User: The target is an HPr family phosphocarrier protein from a Clostridiaceae bacterium: MQRCQILLSSIERVKNFVRLVNQYPGQISIVSGPYVVDAKSIMGIFSLNLNEPVTVEMRDDVPAELMERLAPFSICQNNPDQQA

The starting binder is a nanobody, with both chains numbered sequentially: EVQLQASGGGLVQAGGSLRLSCAASGRTFSIVVMAWFRQAPGKEREFVTAITWRYGVTSYTDSVKGRFTISRDNAKNTVYLEMNSLKPEDTAVYYCATNTRGREIGSNYLTAMNYWGQGTQVTVSS

A model of the two together, with the target as the first chain:
């Protein structure tokens, strides 16, 4: 399980994020507090409070390339070792 | 718990319009998504449209795009479905539903909904 913290603070960032994750197989989820939604669903993402950072969770069957391509959405490097 | 009451169905001629309402009561603070589904005789229940509660973002099945509009009034805990340019193919029982878990949204709208209202009949004559 790979994790990455991201901020999806605009409609355009959400659209770009959803387009990106839909290019990859495997289970990709977004976690925000008690909520877990399918990262490939724009409706799921817009059900969350997007004023706050959210965590992307990628199952082991998700290509590792995606982690690198998430960099534009990532909360910048204030705590890179908090990935679990 | 959330209770949902749909209303506004009826008989209209093709090309006509109807406005459905779905009022939510109970633990309405937990509502994350509200949706409309429909079921025609002899067919499986199908997704029509949904709206996210916080941001008002909408999704529509292809056959209703441009004709149907979902909206919400958070203060009244109510969603509306404006149906225009109605066709005989739109004849169905229309159900409102809600997701209060924040889970499974986007995987399959039908399985994601955990509370369902009673249906309201819409009949479109040719």
């Amino acid at each position: 399980m790979q994790r990455c913290q991201i901020l999806l603070s605009s409609i355009e960032r959400v659209k770009n994020f959803v387009r990106l994750v839909n290019q990859y197989p495997g289970q990709i989820s977004i976690v925000s507090g008690p909520y877990v939604v399918d990262a490939k669903s724009i409706m799921g993402i817009f059900s969350l409070n997007l004023n706050e950072p959210v965590t992307v969770e990628m199952r082991d069957d998700v290509p590792a390339e995606l982690m690198e391509r998430l960099a534009p959405f990532s909360i910048c490097q204030n705590n890179p070792d908090q990935q679990a | 718990e959330v209770q949902l009451q749909a209303s506004g169905g009826g008989l209209v001629q093709a090309g006509g319009s109807l406005r459905l309402s779905c009022a939510a009561s109970g633990r309405t603070f937990s509502i994350v998504v509200m949706a409309w589904f429909r079921q025609a005789p002899g067919k499986e229940r199908e997704f029509v449209t949904a709206i996210t509660w916080r941001y008002g973002v909408t999704s529509y099945t292809d056959s209703v795009k441009g004709r149907f509009t979902i909206s919400r009034d958070n203060a009244k805990n109510t969603v509306y479905l404006e149906m225009n340019s109605l066709k005989p193919e739109d004849t169905a029982v229309y159900y409102c539903a809600t997701n209060t878990r924040g889970r499974e949204i986007g995987s399959n709208y039908l399985t994601a909904m955990n509370y369902w209202g009673q249906g309201t009949q819409v009949t479109v004559s040719s």

How does it sit?

Model: All structures and binding effects here are computed, not measured. The binder's CDR2 covers a short target helix: T52 rests against M43, F46 and S47, V57 against F46, and S59 against M43. Binder R54 meets target N49, while Y55 touches F46 and L50 and hydrogen-bonds to L50's backbone. In CDR1, V32 meets target S47. In CDR3, I105 contacts target M43 and G44, and Y109 contacts M43.

User: How does R103L, in CDR3, stack up against the starting design?

Model: Far ahead in predicted binding, so it becomes the current lead. The arginine only grazes target V36. Leucine settles against M43 and G44, and its backbone hydrogen-bonds to that of D38. Binder I105 shifts toward target Q27 and D38, V57 gains M43, and Y109 eases away from it. A nonpolar side chain probably suits this patch better than a charged one.

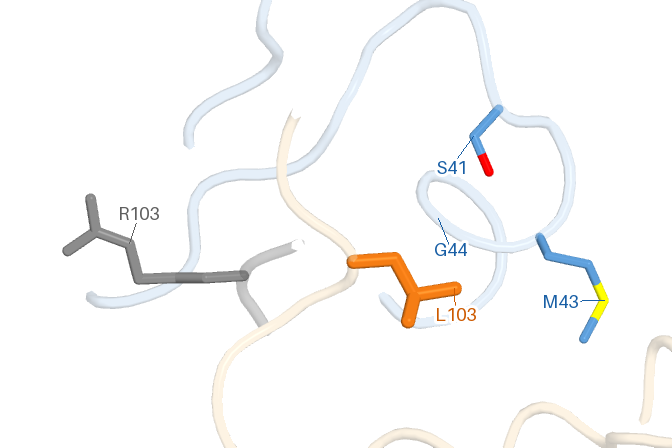
R103L by target S41, M43 and G44, with the old binder overlaid on the new pose (old side chain gray, new orange, target blue). The close-ups each come from a single predicted structure, whose polar contacts are dashed; the text follows the consensus of the predictions, so the two can differ.

User: Is Y109W, also in CDR3, likely to strengthen binding?

Model: No, it is predicted to be about neutral, so Y109 stays. Tryptophan lies against target M43, which tyrosine now only brushes, but the closer contact brings no clear benefit.

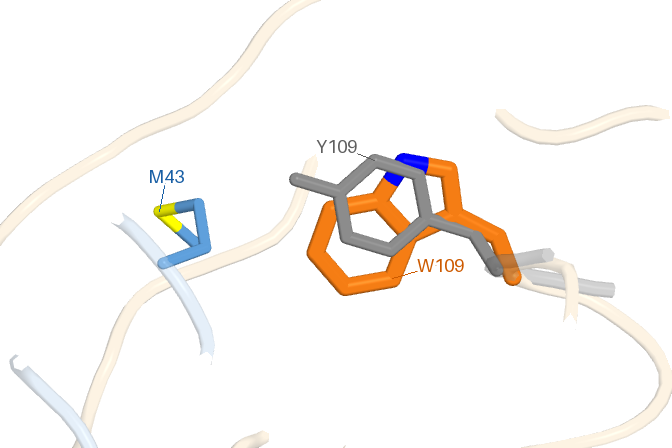
Y109W beside target M43.

User: Could L103M give the binder a tighter hold?

Model: No, the predicted hold is far looser. Methionine keeps target G44 but loses M43 and the D38 hydrogen bond, although binder I105 picks up S29 and V37. Being nonpolar is apparently not enough here.

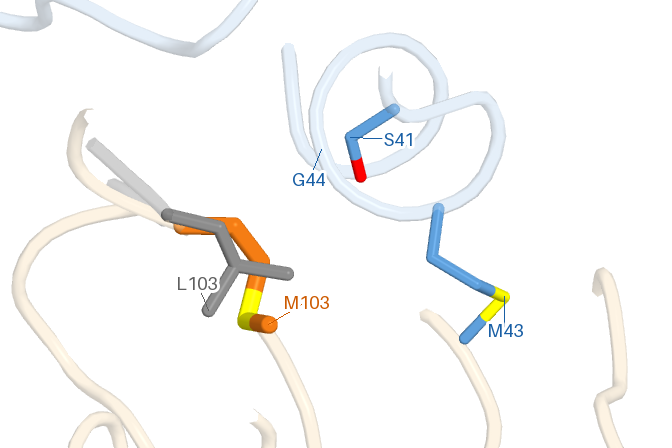
L103M near target S41, M43 and G44.

User: Statement: L103I would impair recognition of the target. True?

Model: True in the model, though less severely than methionine. Isoleucine also keeps only target G44, losing M43 and the D38 bond. Branching next to the backbone may spoil the fit that leucine achieves.

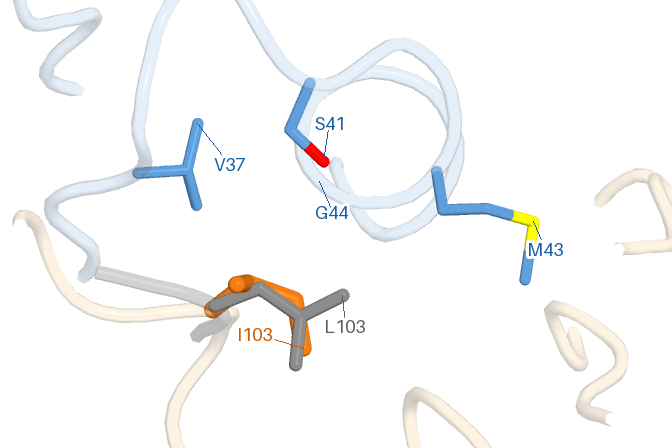
L103I near target V37, S41, M43 and G44.

User: Would L103D hurt how this binder sticks?

Model: Yes, it is predicted to hurt badly. Leucine's contacts give way to a complex that cannot be placed reliably. A carboxylate is plausibly costly beside the target's nonpolar M43 and acidic D38.

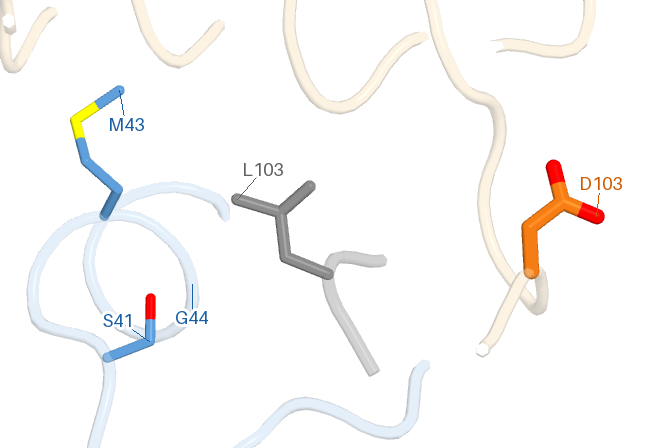
L103D overlaid on the earlier pose, near target S41, M43 and G44.

User: Does the Y55V variant, in CDR2, lose affinity?

Model: Yes, predicted affinity drops sharply, and the binding position becomes uncertain. Valine has neither the ring that lies against target F46 and L50 nor a hydroxyl to offer L50's backbone. Either loss could matter.

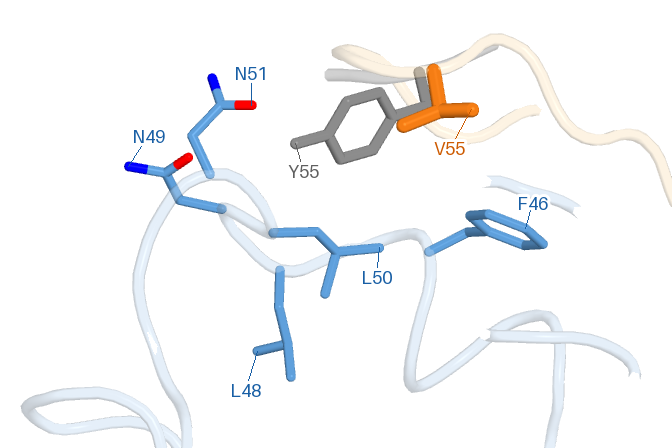
Y55V by target F46, N49 and L50.

User: How does T52F, in CDR2, compare with the current lead?

Model: Far behind in the prediction, with no dependable placement. Threonine nestles among target M43, F46 and S47, where a phenyl ring probably has no room.

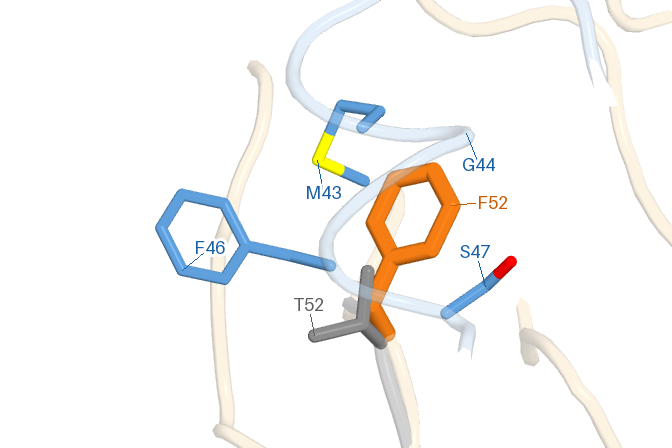
T52F overlaid on the earlier pose, by target M43, F46 and S47.

User: Is V57L, in the same loop, likely to strengthen binding?

Model: Yes, a plain gain is predicted, and it joins R103L in the current lead. Leucine keeps valine's contacts with target M43 and F46 and also reaches I42, probably covering more of the helix's hydrophobic face. Binder S30 also gains a backbone hydrogen bond to target Y35.

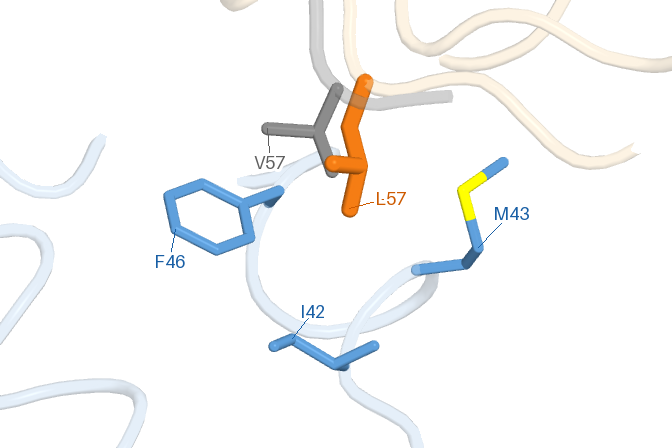
V57L against target I42, M43 and F46.

User: Could S59R, also in CDR2, tighten the hold?

Model: No, the modelled hold stays similar, so S59 remains. Both residues touch target M43, and arginine's charge finds no new partner.

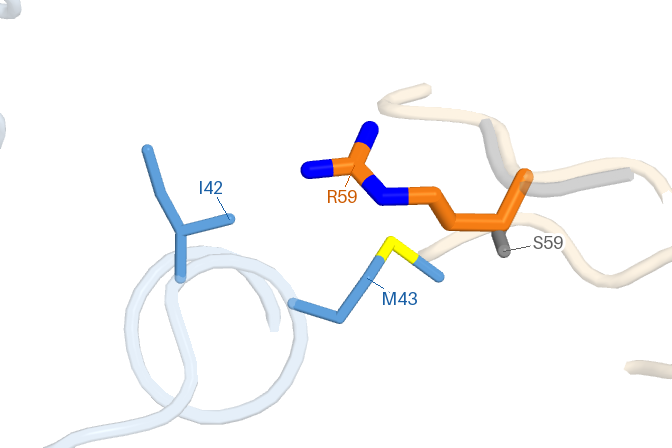
S59R near target I42 and M43.

User: Statement: Y109I would impair recognition. True?

Model: True, and severely, according to a prediction that no longer settles on a pose. Tyrosine only skims target M43, so that contact hardly explains it. Since tryptophan is tolerated, an aromatic ring may support CDR3's shape.

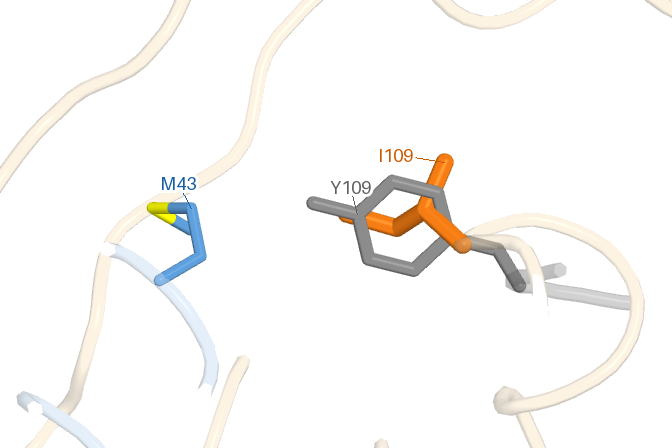
Y109I beside target M43.

User: Would V32L, in CDR1, hurt how the binder sticks?

Model: No, it is predicted to help, and it enters the current lead. Leucine touches target Y35 and S47, as valine does by now, and perhaps fills the space better. The contacts alone don't explain the gain: binder S30 loses its bond to Y35, and R101 and E104 lose a backbone bond and a contact, respectively, with V36.

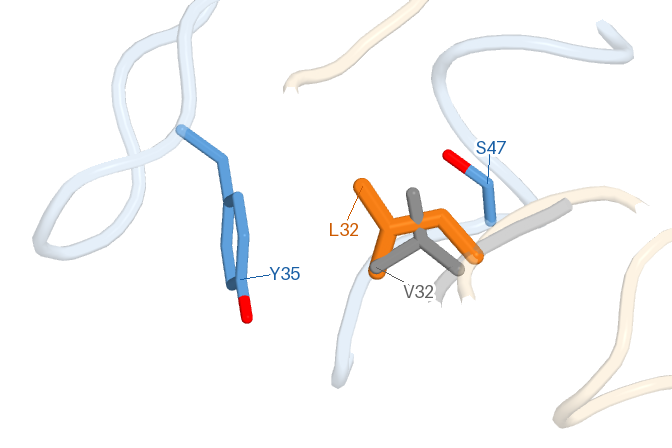
V32L against target Y35 and S47.

User: Does the G102S variant, in CDR3, lose affinity?

Model: Yes, a great deal of predicted affinity. Glycine lightly touches target V36 and V37, whereas serine rests on V36 and hydrogen-bonds to its backbone. That looks favorable, so the cost may lie elsewhere, perhaps in a loop conformation that needs glycine.

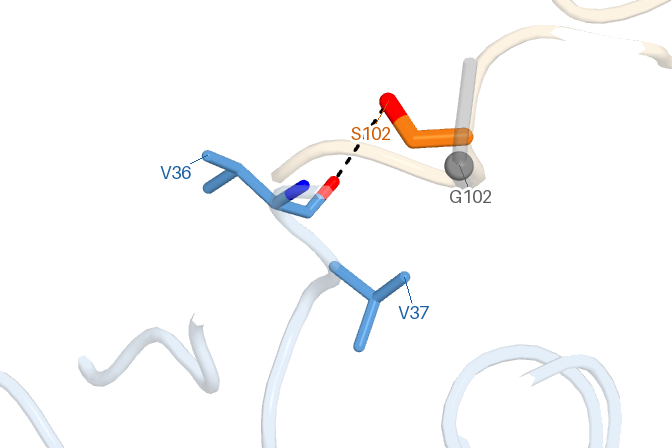
G102S beside target V36 and V37.

User: How does Y109S stack up against the current lead?

Model: Far behind in modelled binding. Tyrosine's slight touch on target M43 disappears, and binder I105 loses target I28. This again suggests that the ring helps position CDR3.

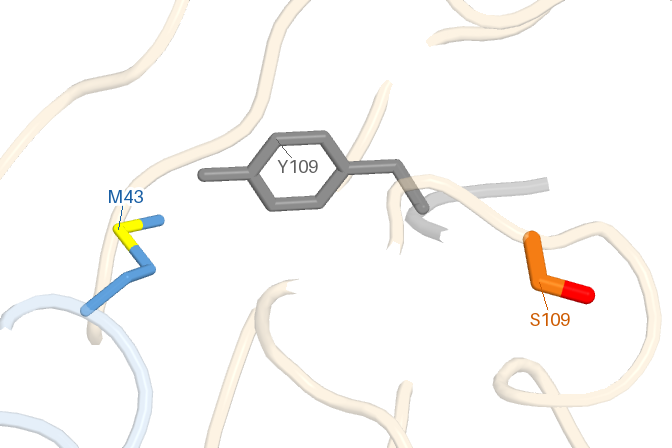
Y109S near target M43.

User: Is L32W likely to strengthen binding?

Model: No, it is predicted to weaken it greatly, leaving the pose unresolved. The space by target Y35 and S47 accepts valine and leucine, but tryptophan is probably too bulky.

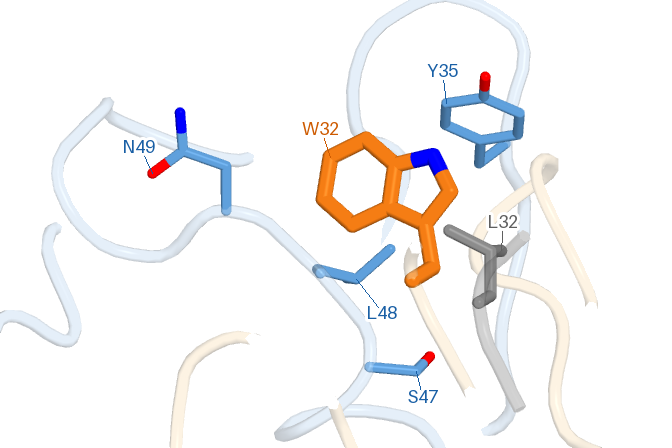
L32W near target Y35, S47, L48 and N49.

User: Could E104L, in CDR3, give a tighter hold?

Model: No, a much looser one is expected. Glutamate skirts target V36, V37 and D38, while leucine grazes only V36. Binder L103 loses M43 and its D38 bond, and I105 loses I28, suggesting that the change unsettles the loop.

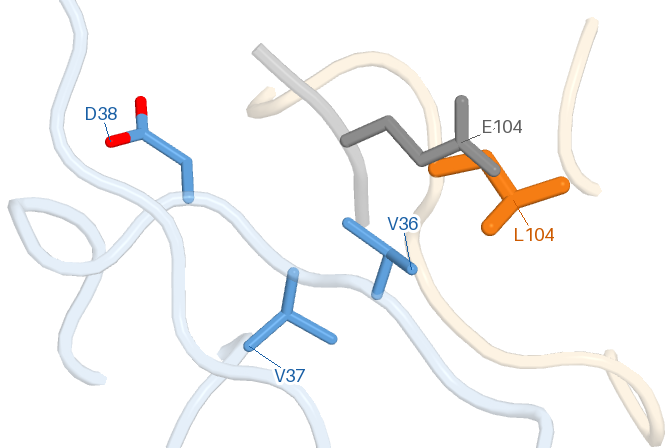
E104L by target V36, V37 and D38.

User: Statement: R101G, in the same loop, would impair recognition. True?

Model: True, the predicted impairment is large. Arginine brushes target Y35 and V36, and glycine only Y35. Binder E104 gains V36, V37 and a hydrogen bond to S29, but L103 loses D38, M43 and G44. The loop seems to rearrange at L103's expense.

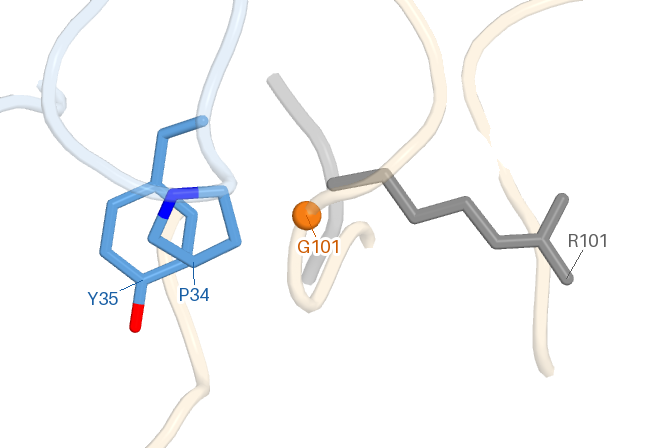
R101G near target P34 and Y35.

User: Would T52L hurt how the binder sticks?

Model: Yes, heavily in the prediction, which yields no trustworthy pose. Like phenylalanine, leucine is larger than threonine and lacks its hydroxyl. Crowding against target M43, F46 and S47 is a likely cause.

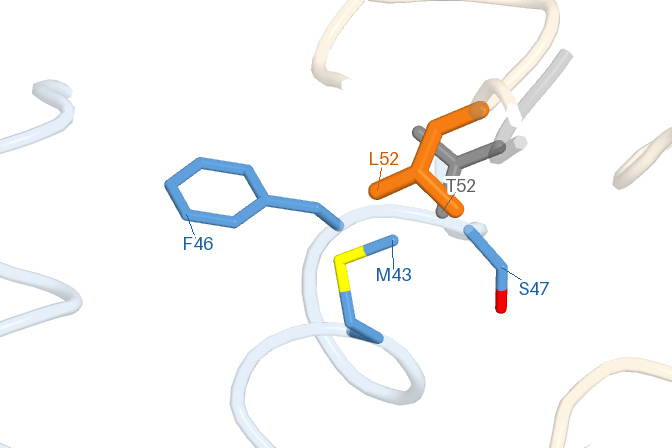
T52L by target M43, F46 and S47.

User: Which design is best overall?

Model: R103L/V57L/V32L, predicted to bind far better than the start, with a confidently modelled interface: EVQLQASGGGLVQAGGSLRLSCAASGRTFSILVMAWFRQAPGKEREFVTAITWRYGLTSYTDSVKGRFTISRDNAKNTVYLEMNSLKPEDTAVYYCATNTRGLEIGSNYLTAMNYWGQGTQVTVSS

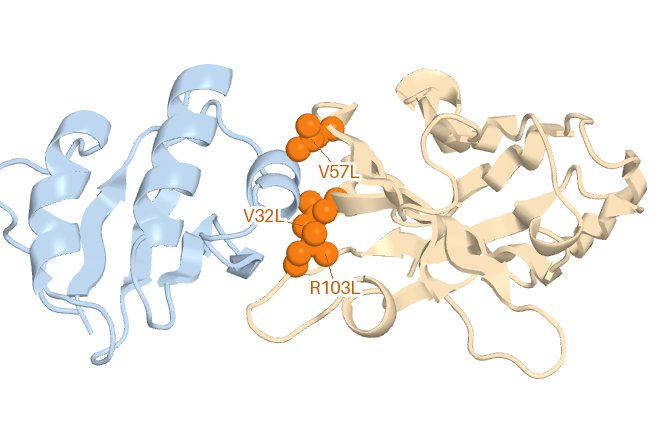
The final complex, target pale blue and binder pale orange, with changed side chains as orange spheres.

User: What does this target want from a binder?

Model: The predictions favor well-fitted nonpolar side chains around its I42–S47 helix. On the binder, that means leucine at 103, against M43 and G44 with a backbone bond to D38; leucine at 57, across I42, M43 and F46; and leucine at 32, by Y35 and S47. They also favor a small T52 against the helix and Y55 reaching F46 and L50.

In CDR3, they favor keeping R101, G102, E104 and an aromatic residue at 109, despite their light target contacts. Position 59 accepts serine or arginine. Avoid extra bulk at 52, tryptophan at 32, and charge or even leucine's close relatives at 103. An added contact does not guarantee better predicted binding, especially when L103 loses its place.